The target is the Staphylococcus transcriptional regulator SrrA, possibly just one domain of it: MTPKEYELLIYLAKTPNKVFDREQLLKEVWHYEFYGDLRTVDTHVKRLREKLNRVSSEAAHMIQTVWGVGYKFEVKSNDEPAK

The starting design is a 94-residue minibinder: SNAKVLRAFAKQLFSQLPDLEDKVEKKYGNAGEFEELSDELEELIRIIAVHPEKAEEAIKDLDRIREEFGKFSEETKKEFSDFIDRVKEFARLN

In silico complex, binder last:
């Protein structure tokens, strides 16, 4: 996993279930304001999913595309017992 | 204006990185070591765009990265070398 892929994963996972659009991700993870390309985000999400899928398909599916909006780290908010 | 041209140039460079990665994946079955090289190239383009006073240092790093393509086919190395030349051109225009 590249340092940038890890940075993207942590950024999404620290606020689970929040949808971030690609412009926000470029700004916050890549520090771009006005000159980045949104496909950069898509490429890194693709790489991240591929590497998470080596762990399990459940891990890969935690990175969700919200069509027309952006990406999120999905945690099923279901009273699973905390220990 | 000249600033708009430079911004369009930078945006073009950033958009080429996904295209190069797709080509590597198609040819080799995965992006492999290109993922790290691509992220380094992307960061160098950003540094040049934001900190033009660091352009000489960035050009030196671009030459180092060119040497790291040694495991790829000659055709692939030529594409990467051509892309690096474009990044160096961008550095000289800033």
């Amino acid at each position: 996993m590249t340092p940038k892929e890890y940075e993207l994963l942590i950024y999404l996972a620290k606020t689970p279930n929040k949808v971030f659009d690609r412009e926000q991700l470029l700004k916050e993870v890549w520090h771009y304001e006005f000159y980045g390309d949104l496909r950069t985000v898509d490429t890194h999400v693709k790489r991240l999913r591929e590497k998470l899928n080596r762990v399990s398909s459940e891990a890969a599916h935690m990175i969700q595309t919200v069509w027309g909006v952006g990406y999120k780290f999905e945690v099923k908010s279901n009273d699973e017992p905390a220990k | 204006s000249n600033a708009k041209v430079l911004r369009a140039f930078a945006k073009q460079l950033f958009s080429q990185l996904p295209d190069l990665e797709d080509k590597v994946e198609k040819k080799y079955g995965n992006a492999g070591e290109f993922e790290e090289l691509s992220d380094e190239l992307e960061e160098l383009i950003r540094i040049i765009a934001v900190h033009p006073e660091k352009a000489e240092e960035a050009i030196k790093d671009l030459d180092r990265i060119r040497e790291e393509f040694g495991k790829f086919s000659e055709e692939t190395k030529k594409e990467f070398s051509d892309f690096i030349d474009r990044v160096k051109e961008f550095a000289r225009l800033n």

The binder's first two helices face a site with two characters. One side is aromatic, with the target's Trp30, Tyr32, Phe34 and Tyr35. The other is polar and largely basic, with its Arg39, His44, Lys46, Arg47 and Lys51. All structures and outcomes here are predicted, and none has been tested experimentally. Every substitution is in the binder, and each variant is built on and compared with the current lead, initially the starting design.

Asp22 to Ile is predicted to be neutral for binding. The aspartate, in helix 1, only grazes the target's Arg39, and isoleucine finds no stable partner. There seems to be little at stake here, and the lead stays.

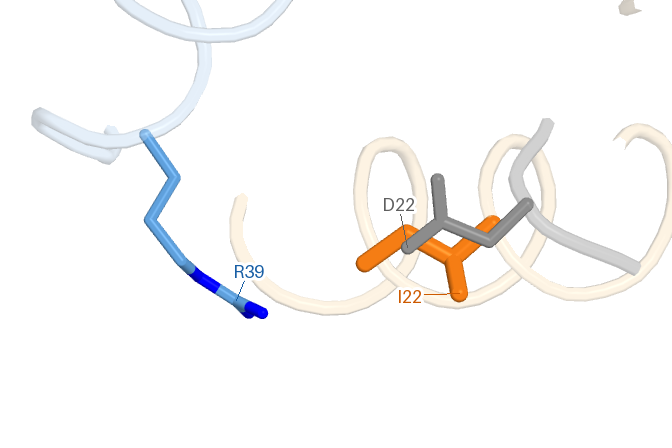
Asp22 to Ile near the target's Arg39, with the old side chain gray, the new one orange and target residues blue. Throughout, dashed lines are the polar contacts of just the one model drawn; a bond that most other predictions lack is treated as absent in the text.

With Ser15 to Asn and Glu35 to Gln, predicted affinity is lower. Asn15 hydrogen bonds to the target's Asp37 and, through backbone, to Arg39. In helix 2, Gln35 escapes the like charges of the target's Glu5 and Glu50, but its salt bridge to Lys51 becomes a hydrogen bond. The binder's Glu42 also loses its hydrogen bond to the target's Tyr32. Either substitution could be responsible.

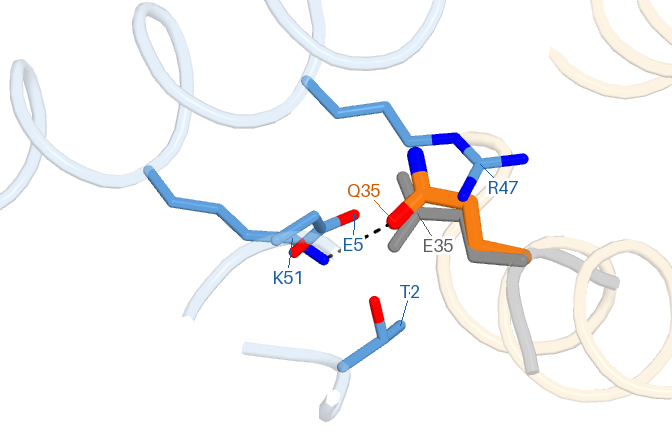
Glu35 to Gln with the target's Thr2, Glu5, Arg47 and Lys51.

My read on Glu42 to Trp is a gain in predicted affinity. The glutamate, in helix 2, hydrogen bonds to the target's Tyr32 and Thr40. Tryptophan keeps a bond to Thr40 while nestling against Leu26, Trp30, Tyr32 and Thr40, and the binder's Val50 now meets the target's Tyr32 too. An indole probably suits this spot because it covers nonpolar surface and can still donate a hydrogen bond. This variant becomes the current lead.

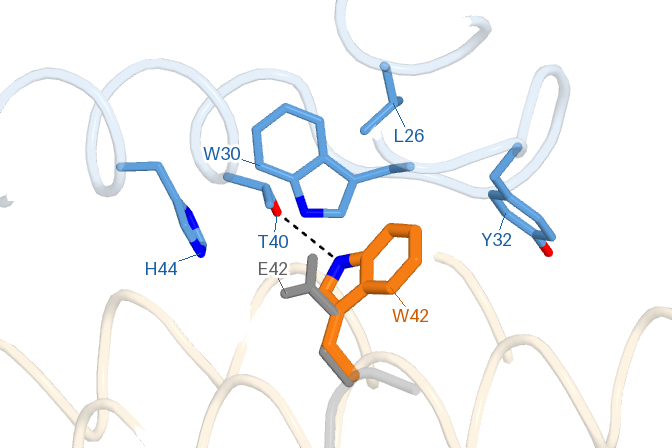
Glu42 to Trp among the target's Leu26, Trp30, Tyr32, Thr40 and His44.

The binder bearing Phe14 to Ile is expected to hold the target far less well. In the lead, this helix 1 ring rests against the target's Tyr32; with isoleucine, no reliable binding mode emerges. A shorter, branched side chain presumably cannot replace the aromatic face.

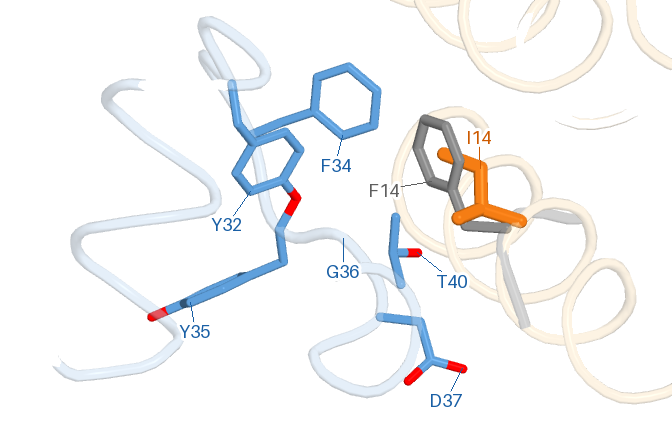
Phe14 to Ile beside the target's Tyr32, Phe34, Tyr35, Gly36, Asp37 and Thr40.

With Arg7 to Gln and Asp39 to Leu, modelled binding deteriorates sharply, and the binder cannot be placed with confidence. Arg7, early in helix 1, lies against the target's Tyr35 in the lead. Asp39, in helix 2, hydrogen bonds to the target's Thr2 and His44 and pairs with Arg47. Leucine can do none of that polar work, though the blame may be shared.

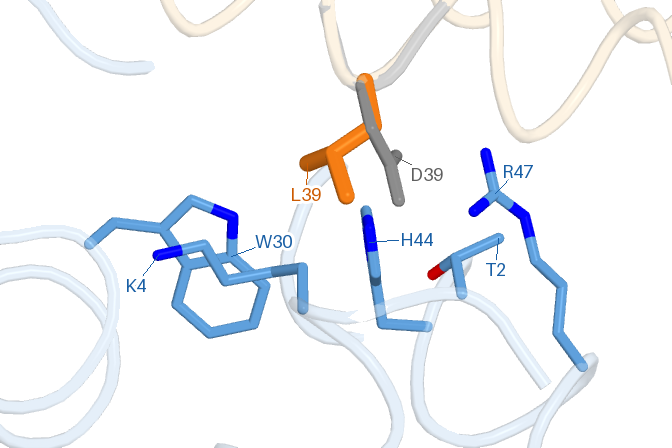
Asp39 to Leu, laid onto the lead's pose, with the target's Thr2, Lys4, Trp30, His44 and Arg47.

The Glu21 to Asp variant is judged a much weaker binder in the prediction. Glu21 reaches from helix 1 to form a salt bridge with the target's Arg47, while the variant has no dependable pose. The charge is unchanged, so I suspect the shorter reach, perhaps along with aspartate's poorer fit in a helix.

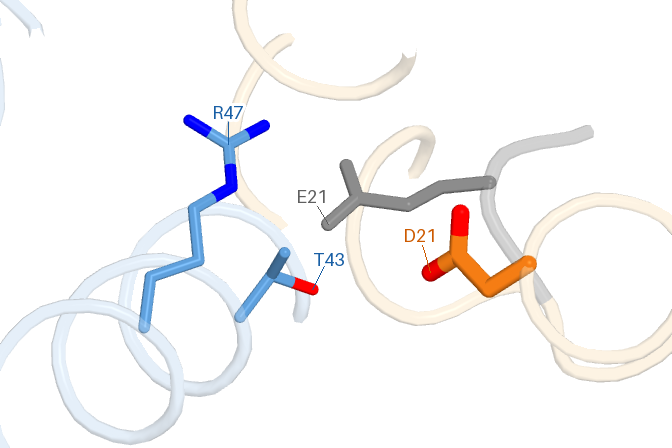
Glu21 to Asp, laid onto the lead's pose, near the target's Thr43 and Arg47.

Pro18 to Leu with Glu36 to Leu has a favorable predicted effect. Pro18 contacts only the target's Arg39, whereas leucine spreads across Asp37, Arg39 and Thr40. In helix 2, Leu36 settles against the target's Thr2, which the glutamate hardly reaches. The binder's Ser15 trades packing for a hydrogen bond with the target's Asp37, and its Val50 picks up the target's Phe34. Better packing and removal of a mid-helix proline may both help, but the credit cannot be divided. Both leucines are carried into the new lead.

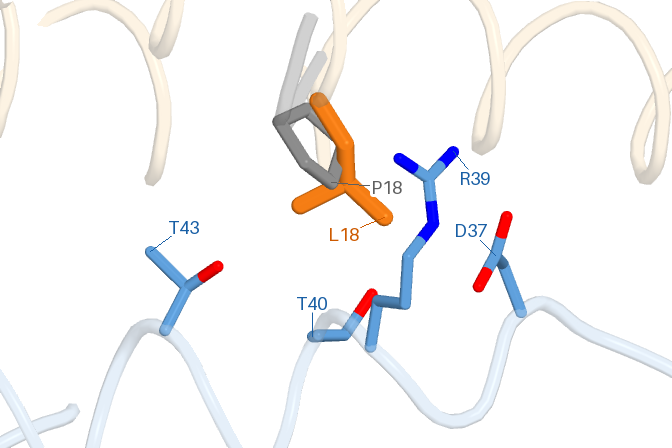
Pro18 to Leu against the target's Asp37, Arg39, Thr40 and Thr43.

With Glu25 to Lys and Glu35 to Lys, computed affinity appears far lower, and no convincing complex forms. In the lead, these glutamates pair with the target's Lys46 and Lys51, respectively. Both also sit near its Glu50, but reversing their charges probably sacrifices more attraction than it relieves repulsion on this basic surface.

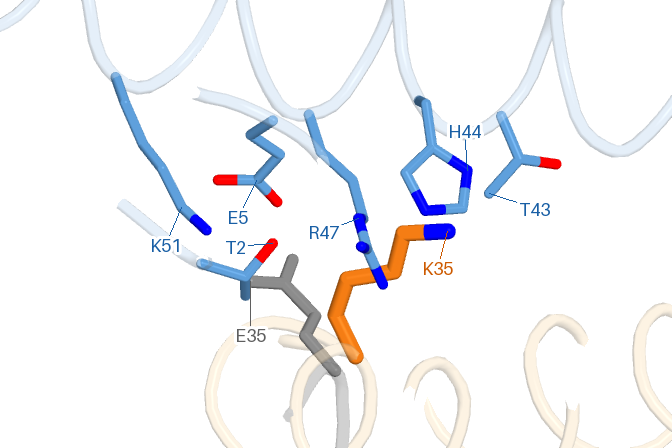
Glu35 to Lys, laid onto the lead's pose, with the target's Thr2, Glu5, Thr43, His44, Arg47 and Lys51.

I read Ser15 to Tyr as a large loss in predicted affinity. Serine hydrogen bonds to the target's Asp37 and, through backbone, to Arg39; tyrosine merely brushes them. The binder's Val50 also comes away from the target's Phe34. The ring is probably too bulky for such a close approach.

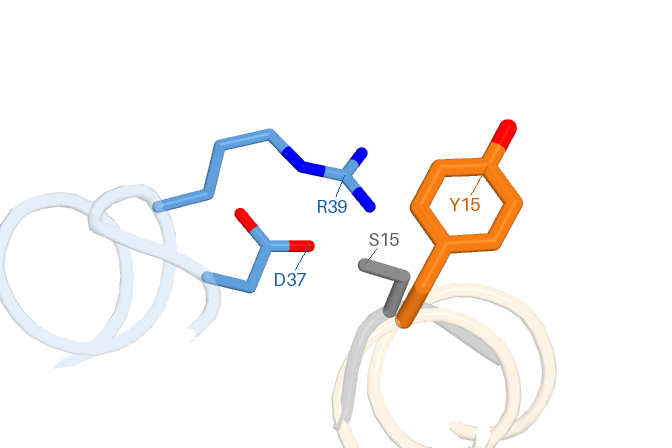
Ser15 to Tyr beside the target's Asp37 and Arg39.

The binder carrying Arg7 to Ala is predicted to grip less well. In the current lead, the arginine lies against the target's Phe34, while alanine only skims Tyr35. A long, flat-tipped cation suits an aromatic surface, and a methyl group is likely a poor substitute.

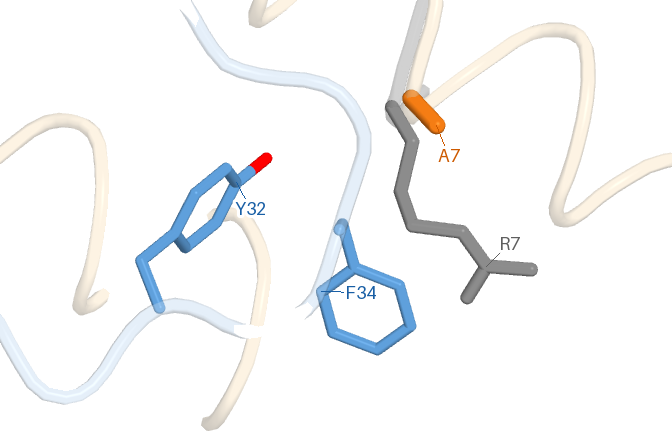
Arg7 to Ala near the target's Tyr32 and Phe34.

With Arg7 to Val, predicted binding falls steeply. No trustworthy pose remains to replace the one with arginine on the target's Phe34. Valine is short too, and its branching is less comfortable in a helix, which might explain why it fares worse than alanine.

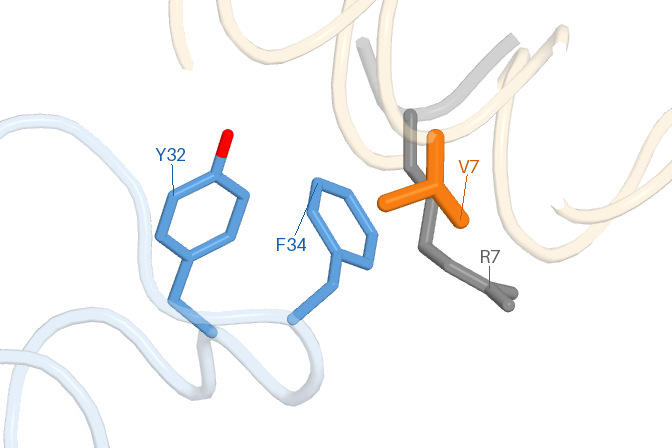
Arg7 to Val near the target's Tyr32 and Phe34.

Ser15 to His with Asp19 to Lys comes out much worse in modelled binding. Histidine keeps a hydrogen bond to the target's Asp37 but not the backbone bond to Arg39. Lys19 gives up the aspartate's salt bridge to that same arginine and finds no lasting partner. The binder's Val50 leaves the target's Phe34, and a new bridge from the binder's Glu35 to the target's Arg47 evidently does not compensate.

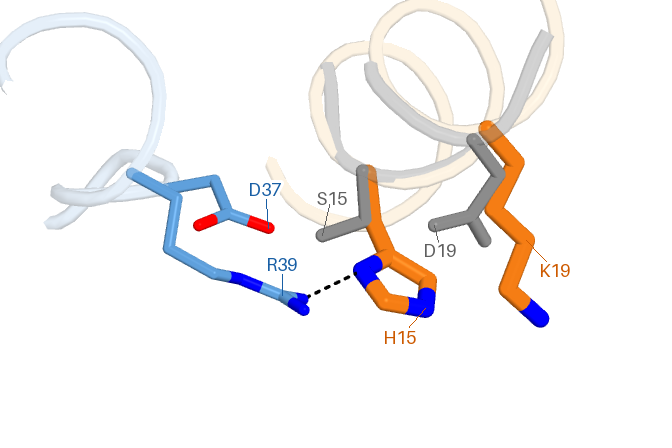
Ser15 to His and Asp19 to Lys beside the target's Asp37 and Arg39.

Leu18 to Pro with Asp39 to Glu has a strongly unfavorable predicted effect. Restoring proline shrinks that contact to the target's Arg39 alone. The binder's Glu39 keeps the aspartate's polar partners and reaches the target's Lys4, but it also brings its charge close to Glu5. The binder's Ser15 and Trp42 lose their hydrogen bonds to the target's Asp37 and Thr40, respectively. This fits a useful role for Leu18 without isolating it.

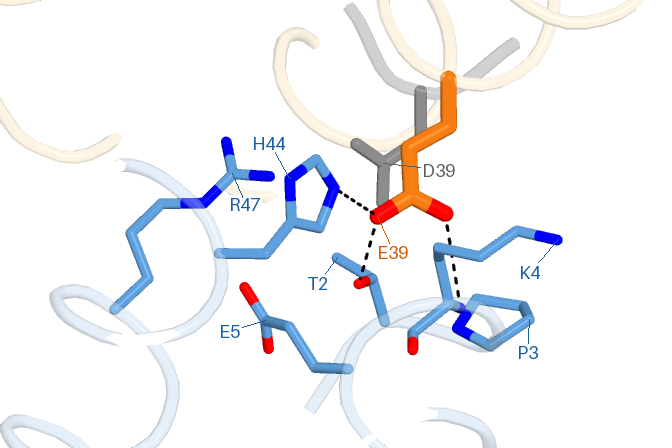
Asp39 to Glu with the target's Thr2, Pro3, Lys4, Glu5, His44 and Arg47.

For Phe14 to Met, affinity looks far lower in the prediction. As with isoleucine, the ring contact with the target's Tyr32 is removed and the docking becomes uncertain. Since a flexible nonpolar chain fails too, I infer that the ring's shape matters beyond its hydrophobicity.

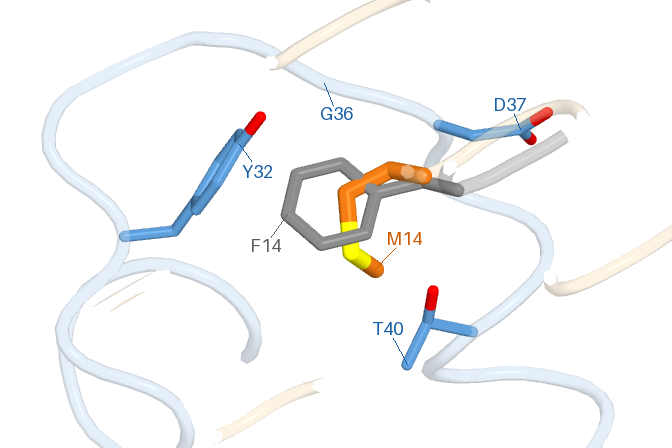
Phe14 to Met beside the target's Tyr32, Gly36, Asp37 and Thr40.

I take Val24 to Ile with Trp42 to Leu as a large drop in predicted affinity. Neither residue at position 24 engages the target consistently. Leu42 makes just a backbone hydrogen bond to the target's Tyr32, forfeiting the indole's broad packing. The binder's Phe14 and Ser15 find new contacts, but its Arg7 and Val50 slip off the target's Phe34 and Tyr32, respectively, and Ser15 loses the target's Asp37. Losing tryptophan is the likelier cause, though it is not tested alone.

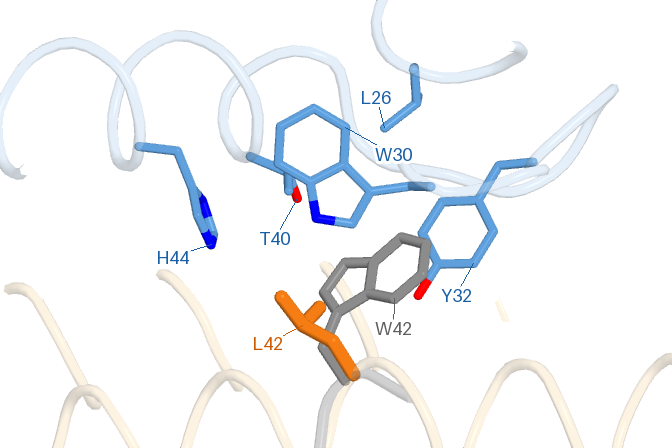
Trp42 to Leu among the target's Leu26, Trp30, Tyr32, Thr40 and His44.

The binder with Lys11 to Ser and Arg46 to Met is expected to attach far more weakly, and its position is unresolved. In the lead, Lys11 in helix 1 leans on the target's Tyr35, and Arg46 in helix 2 on its Tyr32. Both substitutions take a long cation off an aromatic residue, so either may matter.

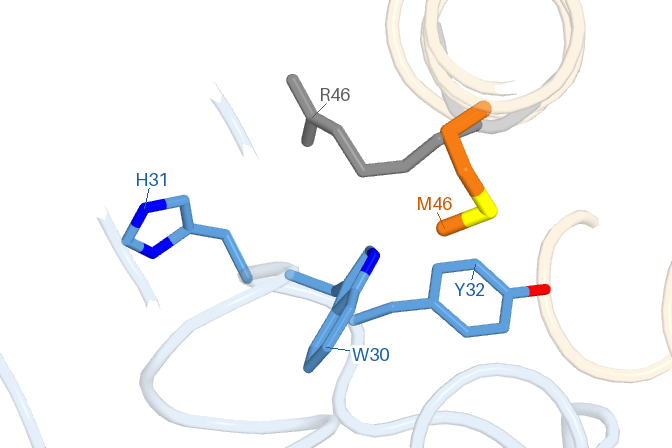
Arg46 to Met, laid onto the lead's pose, near the target's Trp30, His31 and Tyr32.

With Glu21 to Trp and Glu25 to Tyr, computed binding declines. Trp21 scarcely meets the target's Arg47, and Tyr25 exchanges the salt bridge to Lys46 for a hydrogen bond to Glu50. The lost charge pairs plausibly account for the direction, but the contacts do not explain why this is milder than aspartate at position 21.

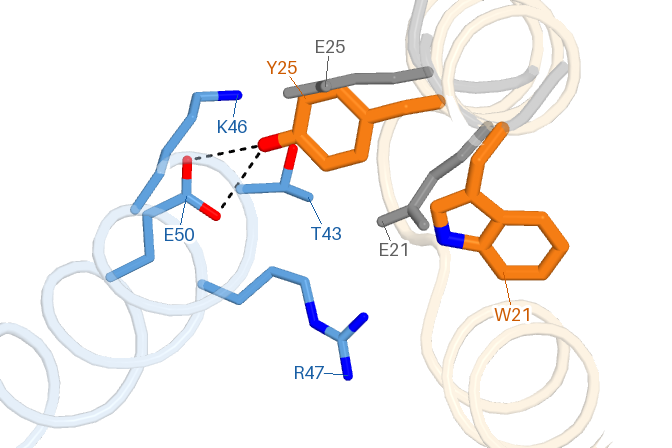
Glu21 to Trp and Glu25 to Tyr with the target's Thr43, Lys46, Arg47 and Glu50.

Asp19 to Gly with Glu21 to Val is judged far worse for predicted binding, leaving no credible pose. The pair removes the salt bridges to the target's Arg39 and Arg47. Glycine and valine may also make helix 1 less stable.

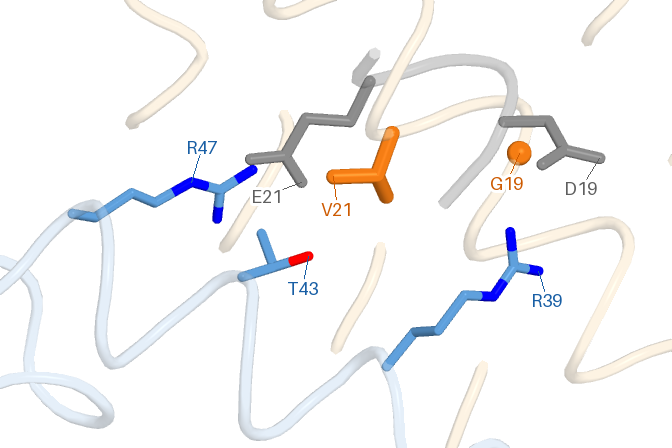
Asp19 to Gly and Glu21 to Val near the target's Arg39, Thr43 and Arg47.

Ala10 to Pro with Lys11 to Leu is predicted to be highly unfavorable, with no well-defined complex. Ala10 has only a glancing contact with the target's Tyr32, but proline could distort helix 1 next to Lys11, whose contact with the target's Tyr35 is being altered as well. The two effects cannot be separated.

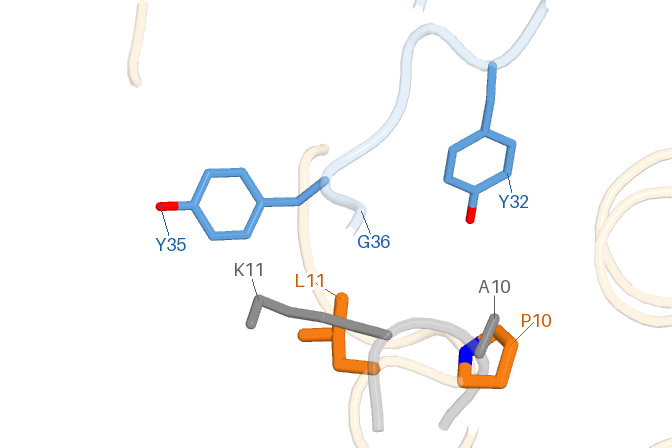
Ala10 to Pro and Lys11 to Leu, laid onto the lead's pose, near the target's Tyr32, Tyr35 and Gly36.

The best design overall carries Pro18 to Leu, Glu36 to Leu and Glu42 to Trp. Its interface is confidently modelled, and it is predicted to bind far better than the starting design.

Its sequence is: SNAKVLRAFAKQLFSQLLDLEDKVEKKYGNAGEFELLSDELWELIRIIAVHPEKAEEAIKDLDRIREEFGKFSEETKKEFSDFIDRVKEFARLN

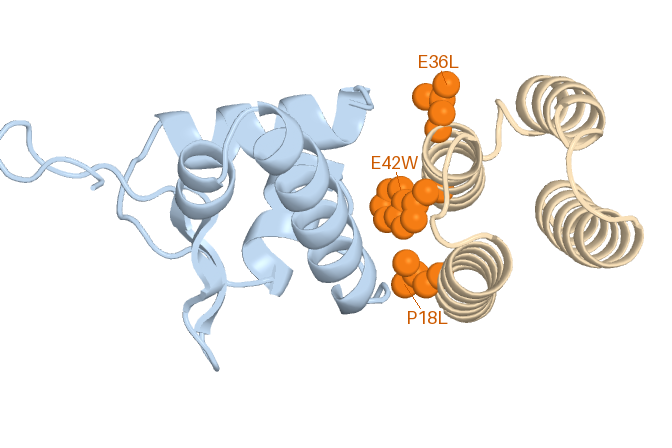
The whole final complex, with the target pale blue, the binder pale orange and the side chains that differ from the start as orange spheres.

On this target's aromatic side, the predictions favor large, flat side chains: the binder's Trp42 against the target's Leu26, Trp30, Tyr32 and Thr40, and Phe14 against Tyr32. Long cations in the binder appear to suit the surrounding rings, most clearly Arg7, with Lys11 and Arg46 supported only by paired substitutions. Binder position 15 seems to need a small polar residue such as serine, and leucines at 18 and 36 are favored as a pair.

On the basic side, the predictions favor keeping the binder's acids: Asp19 for the target's Arg39, Glu21 and Asp39 for its Arg47, Glu25 for Lys46 and Glu35 for Lys51. Only Glu21 is tested alone, and there even the length appears to count. The changes to avoid are reversing or removing these charges, adding bulk at position 15, trimming the side chains at 7, 14 or 42, and probably placing proline or glycine within helix 1.